# Reading a nanobody interface one swap at a time

A tryptophan near the end of the target's chain sits in a loop crowded with aromatic and acidic residues, beside a helix that offers mostly small, greasy side chains. The target is a YbaB/EbfC DNA-binding family protein from Tsukamurella, and the binder is a nanobody. Every structure and binding effect described here is a computed prediction; none has been measured.

Target sequence: MDTTPQFWSDAAHAEKTSEQAHEVRERLARVSGTGTAARGDVRVTVGMGGRLTGVVIAGRAMEYSGEALSAEIMTAASLAEKAAAREVHSIATEFYPGLDFWDQYTGEAER

Starting nanobody: DVQLQASGGGSVQAGGSLRLSCVASQNIDNFPIHGWYRQVPGSQRERVALIFFDYPRYAGSVEGRFTISRDNAKNSIYLQMNNLKPEDSAVYYCRAQGNSSYWGQGTQVTVSS

Modelled complex:
Amino acid sequence: MDTTPQFWSDAAHAEKTSEQAHEVRERLARVSGTGTAARGDVRVTVGMGGRLTGVVIAGRAMEYSGEALSAEIMTAASLAEKAAAREVHSIATEFYPGLDFWDQYTGEAER
Amino acid sequence: DVQLQASGGGSVQAGGSLRLSCVASQNIDNFPIHGWYRQVPGSQRERVALIFFDYPRYAGSVEGRFTISRDNAKNSIYLQMNNLKPEDSAVYYCRAQGNSSYWGQGTQVTVSS
Repeated sequence: MDTTPQFWSDAAHAEKTSEQAHEVRERLARVSGTGTAARGDVRVTVGMGGRLTGVVIAGRAMEYSGEALSAEIMTAASLAEKAAAREVHSIATEFYPGLDFWDQYTGEAER
Repeated sequence: DVQLQASGGGSVQAGGSLRLSCVASQNIDNFPIHGWYRQVPGSQRERVALIFFDYPRYAGSVEGRFTISRDNAKNSIYLQMNNLKPEDSAVYYCRAQGNSSYWGQGTQVTVSS
């Protein structure tokens, strides 16, 4: 004699799913990846999707040629993007731990 | 259960553009991942693009040319395809992935030389 009303159960499930999605979006908005190069003298930060949010260059790094410094910045940016991607994956695993489609999403073909 | 309706396919010359649409029967945030896949007859269905909320990933062969996006207000996922090549010709399927996986009907894309 006990069936949860379909409409009530669906409404409660939909509300919880919407609240979870909101929390995931809030977490994703705060994703930040940091990469360093030039023995720590260059640091780059990026947000989700690789948007550049910061570059810090120590005074010692100003001894690099412009071309060399540019290369170190690109290296740091690449590392920052990888760190941000790992944070996104961690968030996804936290909120959706029982799903095994992450290999499809991450494209971890190199492992 | 969600139903997915894919549309927007057609014929176009190489270098052209198409925009595919996938309309879902429920809130697309109910599924953590949405995607577009394609299949040529006699081959396995291959992944083209995935999106985790607002964070996209692409197959290497389409990166820079295709853009996946979403519009939650319209319960829709899109694939903007630019600079199309004959090897992009296939039936394209959208997918919603969560605890279960749901597929749309295919929409044919044909790119001529």

Numbering runs straight along each chain, not by an antibody scheme. The tryptophan is W102, in the loop from Y96 to T106; the neighboring helices supply A21, V24, R25, L28, V88 and A92. In the starting design, binder CDR2 does much of the work. F52 reaches W102, Y96 and the helices, F53 covers A21 to L28, and D54 pairs its charge with R25, as does D29 in CDR1. Each variant below is compared with the baseline, the best design so far.

## 1. P32V/F52H

Q: In CDR1, P32 rests against Y96; in CDR2, F52 touches L28, V88, A92, Y96 and W102. What happens with P32V and F52H together?

A: The variant is predicted to bind more weakly, so the baseline stays. V32 meets Y96 and L99, but H52 keeps only A92. The pose shifts, and R95 gains a salt bridge with D100. Histidine is more polar than phenylalanine, which probably suits this greasy patch less well.

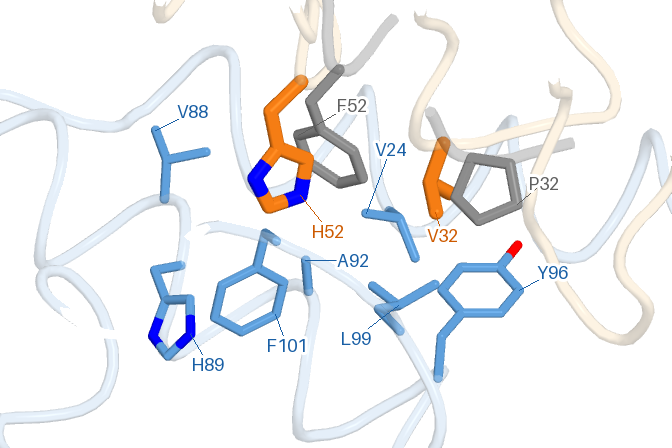
P32V/F52H near V24, V88, H89, A92, Y96, L99 and F101, with the old side chains gray, the new ones orange and the target blue. Only one of the repeated predictions is pictured each time, with dashes for its possible hydrogen bonds; the text counts only contacts that most of the models share.

## 2. P32F/L50Y/Y55R

Q: P32 touches Y96, while in CDR2 L50 touches Y105 and Y55 lies against M48 and V88. How does the baseline take P32F, L50Y and Y55R at once?

A: This variant is far inferior by the score, and the baseline is unchanged. The model gives no trustworthy placement for it, so there are no new contacts to interpret and no way to single out one swap.

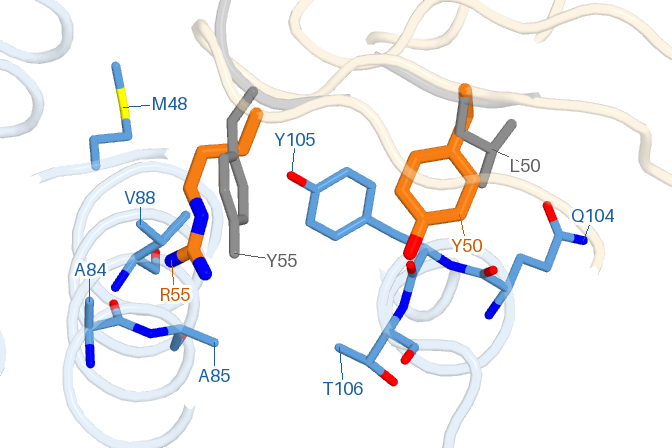
P32F/L50Y/Y55R laid onto the earlier design's pose, near M48, A84, A85, V88, Q104, Y105 and T106.

## 3. N30G/F53I/R57H

Q: N30 in CDR1 only grazes T17. In CDR2, F53 covers A21, V24, R25, L28 and Y96, and R57 touches Y105. What do N30G, F53I and R57H do?

A: The variant is predicted to bind more weakly and is dropped. I53 holds V24, R25 and L28 but loses A21 and Y96. G30 still grazes T17, H57 still meets Y105, and the pose shifts. The contacts don't show which swap matters most.

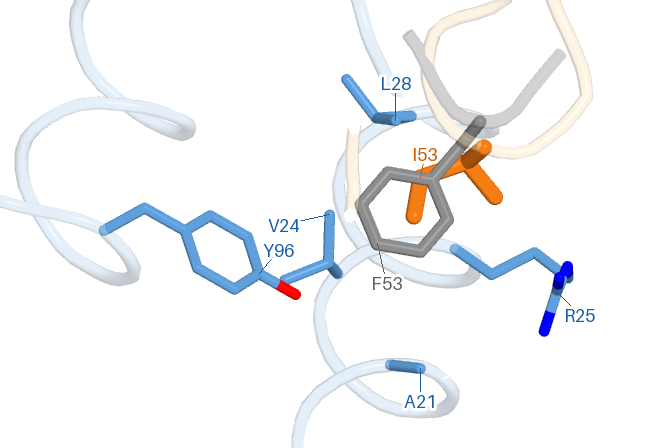
F53I beside A21, V24, R25, L28 and Y96.

## 4. I33V/F52M

Q: I33 in CDR1 touches F101, and F52 spans L28, V88, A92, Y96 and W102. Can I33V and F52M stand in for them?

A: By the score it is about level with the baseline, which stays. In a shifted pose, V33 meets L99, and M52 meets L28, V88 and F101. N99 gains contact with Y96 and a hydrogen bond to the backbone of G98, while Y55 loses V88. Methionine is still long and greasy, which may be why position 52 tolerates it here.

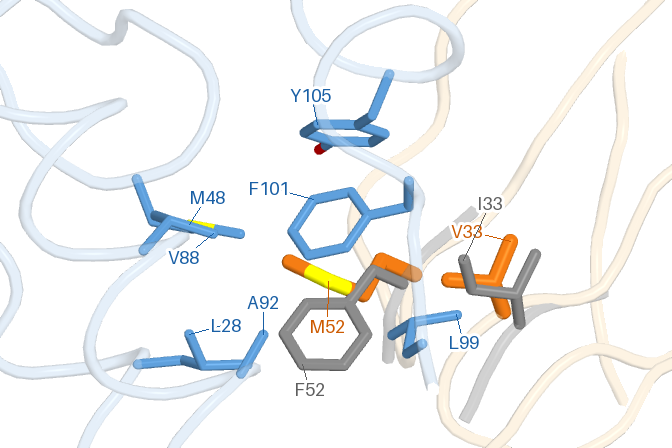
I33V/F52M near L28, M48, V88, A92, L99, F101 and Y105.

## 5. F53V/D54E/R57M

Q: F53 covers the helix residues and Y96, D54 forms a salt bridge with R25, and R57 touches Y105. What follows from F53V, D54E and R57M?

A: The variant is inferior by the score, and the baseline holds. The pose shifts: V53 keeps only R25 and L28, E54 gives up the salt bridge and just grazes M48, and M57 moves to F101. Valine is much smaller than phenylalanine, so thinner greasy cover may contribute, though the three swaps can't be separated.

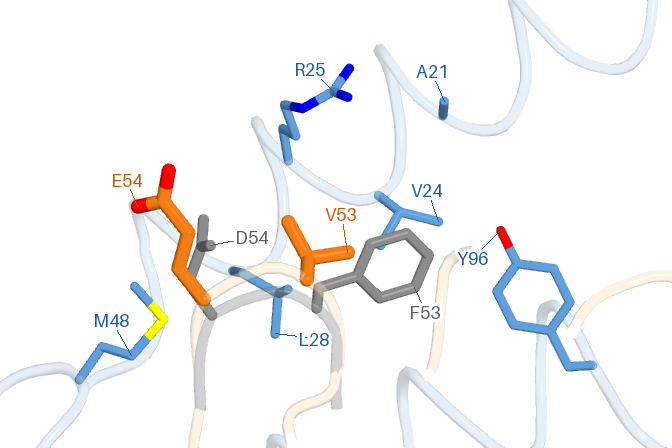
F53V/D54E near A21, V24, R25, L28, M48 and Y96.

## 6. P32N/Q97W/N99F

Q: P32 touches Y96, while Q97 and N99 in CDR3 have no lasting contact with the target. What do P32N, Q97W and N99F change?

A: Weaker binding is predicted, and the baseline remains. Yet the new side chains do find partners: N32 touches V24 and Y96 and hydrogen-bonds to Y96, W97 meets Y96 and L99, and F99 meets H13 and K16. Meanwhile F52 loses Y96, F53 loses A21 and D54 loses its salt bridge. The contacts alone don't explain the result; gaining more of them is evidently not enough.

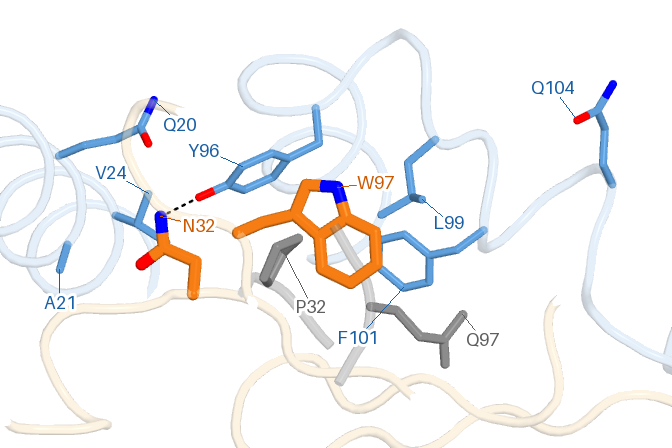
P32N/Q97W near Q20, A21, V24, Y96, L99, F101 and Q104.

## 7. L50P/F53L

Q: L50 touches Y105, and F53 covers A21, V24, R25, L28 and Y96. What if they become L50P and F53L?

A: The score barely separates this variant from the baseline, which is kept. P50 still meets Y105, but L53 holds only V24. With the pose shifted, Y37 and R47 gain hydrogen bonds to the backbone of Q104 and D103, and Y55 loses V88. Those new polar contacts may offset the lost greasy ones.

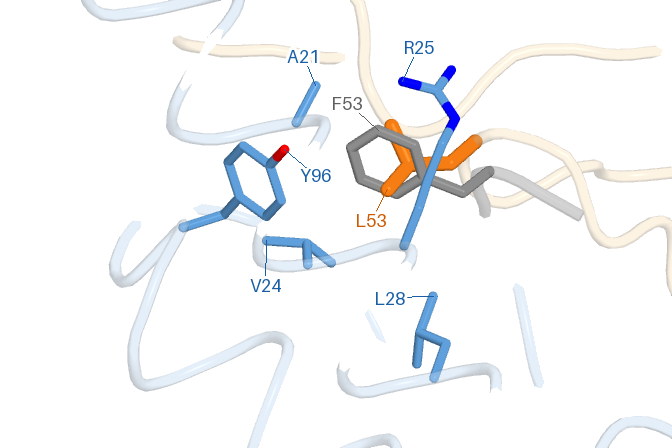
F53L near A21, V24, R25, L28 and Y96, in the variant that also carries L50P.

## 8. F53L/Q97M

Q: F53L returns, now with Q97M. F53 has its five neighbors, and Q97 has no lasting contact. How does this pair fare?

A: Again there is no clear difference by the score, and the baseline stays. L53 touches V24 and R25, M97 reaches Q104, and Y55 trades V88 for L28. Leucine is smaller than phenylalanine but just as greasy in character, a plausible reason it is tolerated.

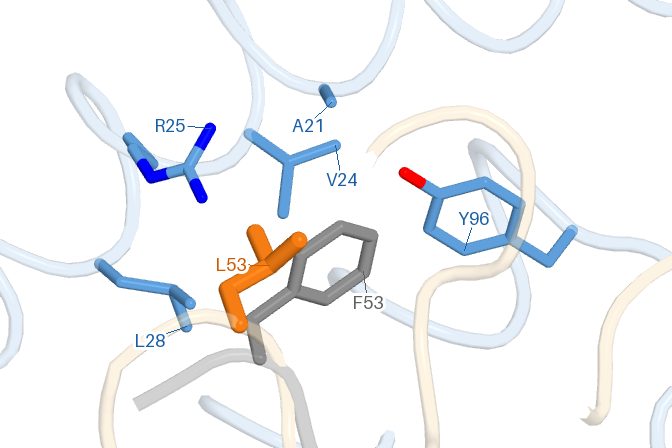
F53L near A21, V24, R25, L28 and Y96, in the variant that also carries Q97M.

## 9. F52I/F53E

Q: The neighboring rings of F52 and F53 cover much of the helix surface and reach Y96. What do F52I and F53E do there?

A: The variant is predicted to bind more weakly, so the baseline is unchanged. I52 meets L28 and F101, and E53 forms a salt bridge with R25, but D54 loses its own. R95 gains a salt bridge with D100 as the pose shifts. The charge gained on R25 probably doesn't repay the greasy contact given up.

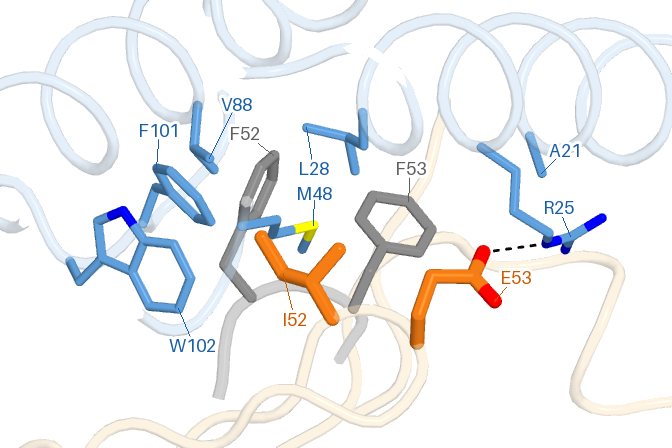
F52I/F53E near A21, R25, L28, M48, V88, F101 and W102.

## 10. F53G/R95S

Q: F53 covers A21 to L28 and Y96, while R95 in CDR3 has no lasting contact in this baseline. What is the effect of F53G and R95S?

A: It is inferior by the score and goes no further. G53 only skims L28, and S95 touches nothing. The pose shifts, F52 loses Y96 and D54 loses R25. Glycine has no side chain to cover the helix, the likeliest contributor.

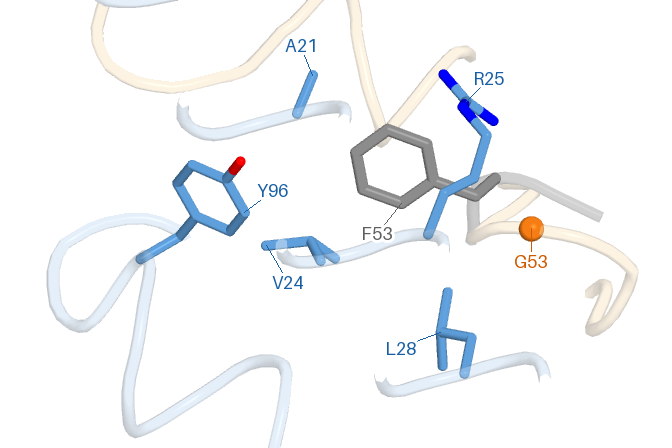
F53G beside A21, V24, R25, L28 and Y96.

## 11. I33P/Y55F

Q: I33 touches F101, and Y55 lies against M48 and V88. Do I33P and Y55F matter?

A: Hardly, by the score: the two designs are about equal, and the baseline stays. P33 meets L99 instead of F101, and F55 meets L28 and V88. Phenylalanine keeps tyrosine's ring and loses only the hydroxyl, which may explain the small effect.

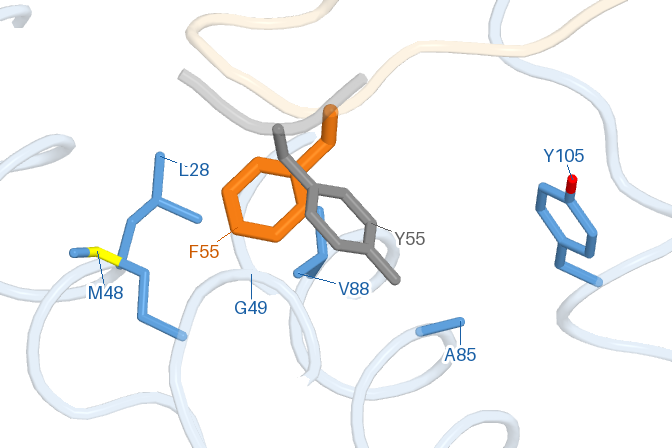
Y55F near L28, M48, G49, A85, V88 and Y105.

## 12. I33G/H34N

Q: I33 touches F101, and its CDR1 neighbor H34 has no lasting contact. What happens with I33G and H34N?

A: The variant is predicted to bind more tightly and becomes the new baseline. G33 only grazes L99, and N34 still touches nothing. The pose shifts, though: Y37 hydrogen-bonds to D100, and R47 and L50 now touch it, while Y55 loses M48. Bringing R47's positive charge to acidic D100 may help.

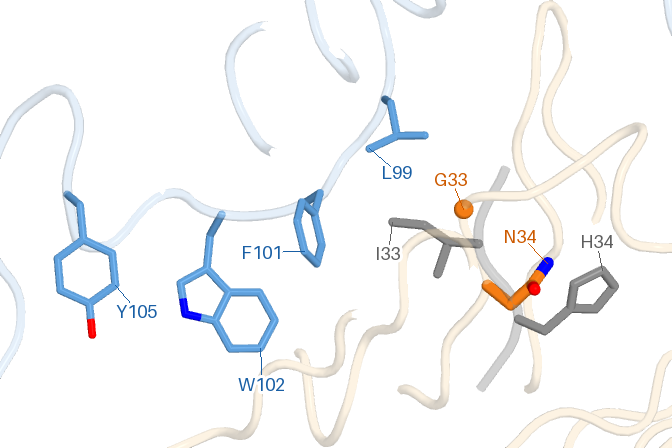
I33G/H34N near L99, F101, W102 and Y105.

## 13. G98L/N99D

Q: In the new baseline's CDR3, G98 grazes Y96 and N99 hydrogen-bonds to Q20. What do G98L and N99D bring?

A: Weaker binding is predicted, and the baseline stands. L98 lands on H13 and T17 rather than Y96, D99 touches nothing, and R47 and L50 lose D100. The contacts don't tell us which swap is responsible.

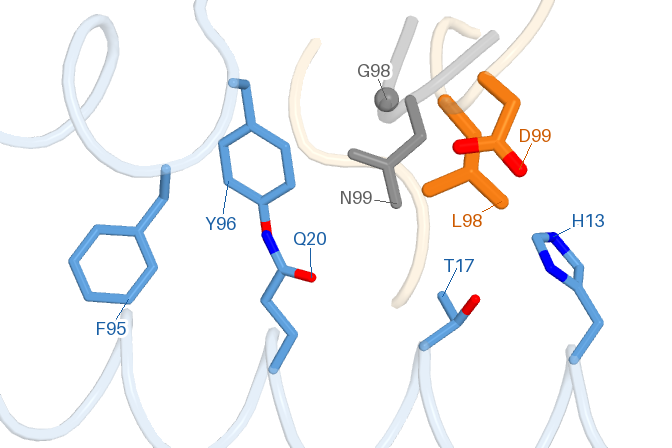
G98L/N99D near H13, T17, Q20, F95 and Y96.

## 14. P32I/R95H

Q: P32 rests on Y96, and R95 now forms a salt bridge with D100. How do P32I and R95H change that?

A: The variant is far inferior by the score, so it is not carried forward. I32 still meets Y96, but H95 touches F101 and the salt bridge is gone. Y37 and L50 also lose D100 as the pose shifts. Losing the charge pair is a likely contributor, though P32I came with it.

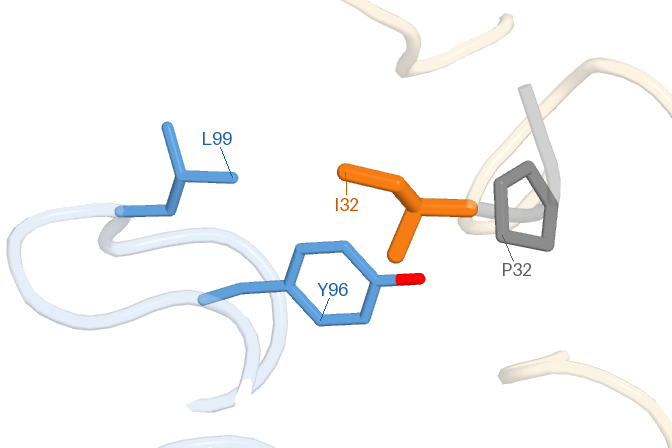
P32I beside Y96 and L99.

## 15. D29A/P56A/G98L

Q: D29 holds R25 through a salt bridge, P56 in CDR2 touches nothing, and G98 grazes Y96. What do D29A, P56A and G98L do together?

A: Tighter binding is predicted, and this variant becomes the baseline. A29 and A56 have no lasting contact, but L98 now meets Y96. In the shifted pose, R47 hydrogen-bonds to the backbone of F101 and F52 gains W102, while Y37 loses its bond to D100. Greasy leucine against the aromatic Y96 may help, but the same swap in variant 13 landed elsewhere.

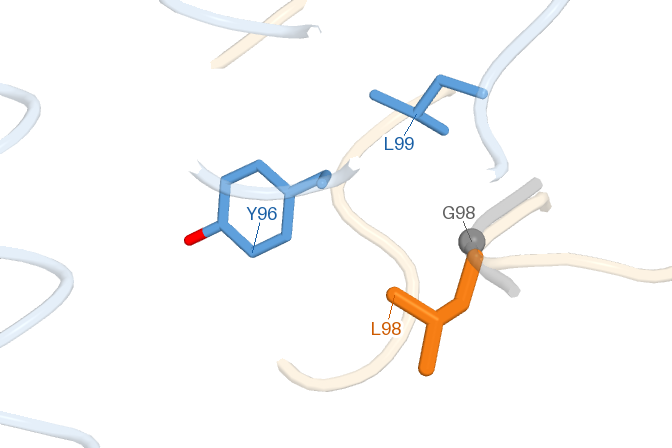
G98L near Y96 and L99, with the old binder laid onto the new pose.

## 16. P32Q/F52G/R57Y

Q: P32 touches Y96, F52 now reaches V24, L28, A92, Y96, L99, F101 and W102, and R57 grazes E81. What becomes of P32Q, F52G and R57Y?

A: Much weaker binding is predicted, and the baseline remains. No reliable placement emerges, so there are no new contacts to read. Glycine removes a ring with seven neighbors, a probable factor among three swaps.

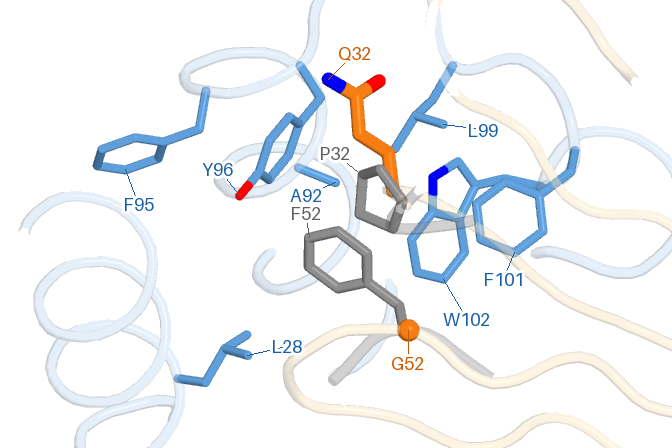
P32Q/F52G laid onto the earlier design's pose, near L28, A92, F95, Y96, L99, F101 and W102.

## 17. Y58T/S100R

Q: Neither Y58, at the end of CDR2, nor S100 in CDR3 has lasting contact with the target. Do Y58T and S100R matter?

A: They do by the score: the variant is superior and becomes the baseline. T58 and R100 touch nothing lasting either, so the contacts leave this gain unexplained.

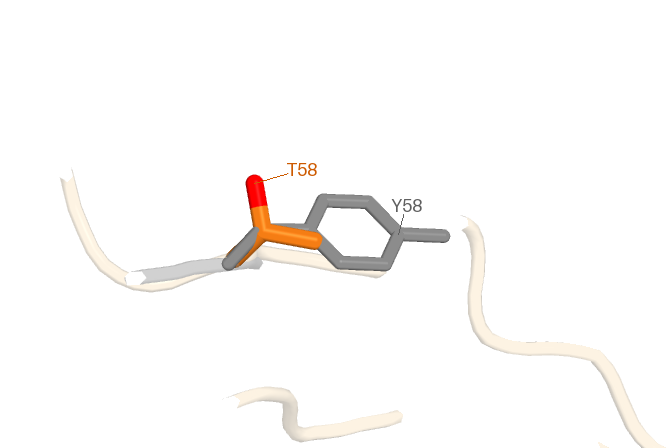
Y58T, with no target residue close enough to be drawn.

## 18. P32F/F52V

Q: P32 touches Y96, and F52 has its seven neighbors. How does the baseline respond to P32F and F52V?

A: This variant is predicted to bind far more weakly, and the baseline stays. Once more the model finds no dependable placement. Valine offers much less greasy surface than phenylalanine, a possible cause, but F32 was also present in variant 2, and neither variant isolates it.

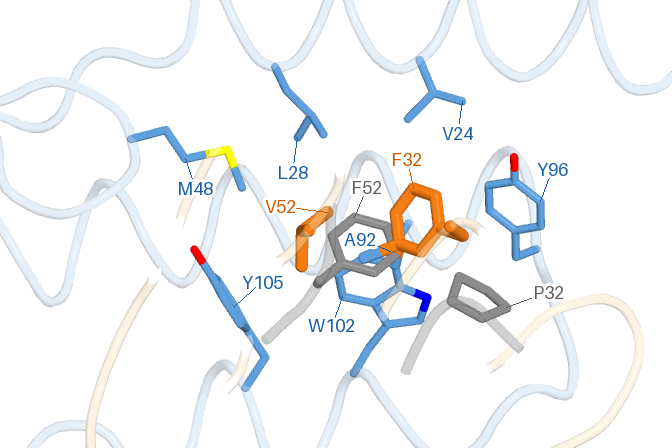
P32F/F52V near V24, L28, M48, A92, Y96, W102 and Y105.

## 19. N30R/F53M/R95G

Q: N30 has no lasting contact here, F53 covers A21, V24, R25, L28 and Y96, and R95 pairs with D100 and touches F101. What do N30R, F53M and R95G do?

A: The variant is far inferior by the score, and the baseline holds. R30 only grazes H13, M53 keeps all of F53's neighbors but R25, and G95 touches nothing. R47 picks up a salt bridge with D100, while F52 and Y55 lose W102. As in variant 14, the loss of R95's charge is a plausible contributor, not an isolated one.

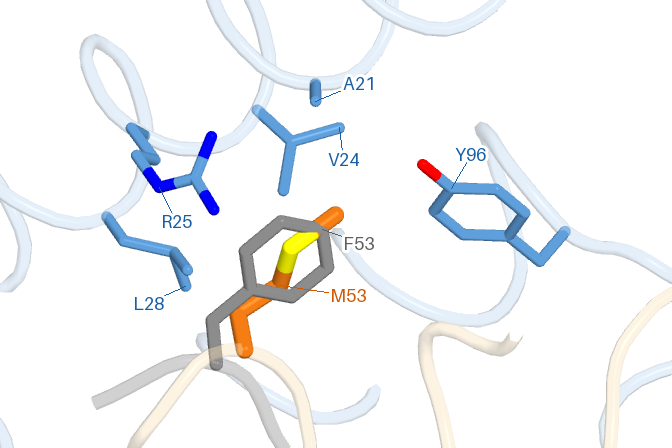
F53M beside A21, V24, R25, L28 and Y96.

## The best design

Variant 17 is the overall best, and it is predicted to bind far more tightly than the start. It carries D29A, I33G, H34N, P56A, Y58T, G98L and S100R.

Final nanobody: DVQLQASGGGSVQAGGSLRLSCVASQNIANFPGNGWYRQVPGSQRERVALIFFDYARTAGSVEGRFTISRDNAKNSIYLQMNNLKPEDSAVYYCRAQLNRSYWGQGTQVTVSS

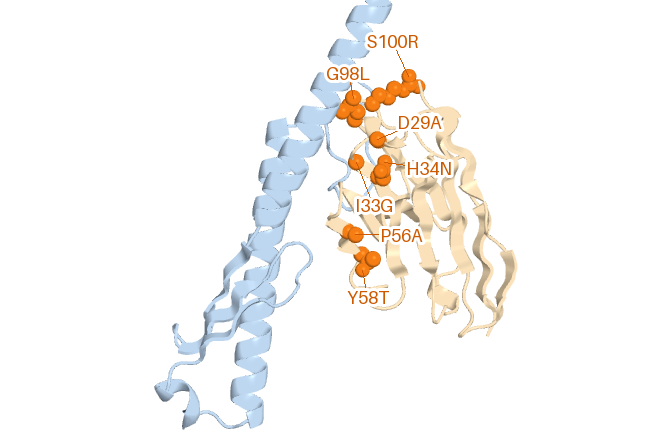
The whole final complex, target pale blue and binder pale orange, with the side chains that differ from the start as orange spheres.

## What this target wants from a binder

The predictions favor large, greasy side chains at 52 and 53, set against the helices and the aromatic loop. Phenylalanine serves best at both; methionine at 52 and leucine at 53 hold level in some pairings. Histidine, isoleucine, glycine and valine at 52, and isoleucine, valine, glutamate, glycine and methionine at 53, appear only in losing variants, always with other swaps.

Proline at 32 looks worth keeping against Y96, since every variant that replaces it loses, though never alone. Position 55 accepts either tyrosine or phenylalanine. Around the loop, positive charge suits D100: R95 pairs with it in the final design, and both variants that remove that pairing fall far behind. R47 adds hydrogen bonds to the backbone of F101, W102 and D103, and R57 pairs with E81.

Leucine at 98 suits Y96 when the pose brings them together. An acid at 29 seems dispensable, despite its salt bridge with R25. Above all, avoid trading the greasy core for a few polar contacts, and don't judge a swap by its contact list alone: Y58T/S100R is predicted to help without touching the target.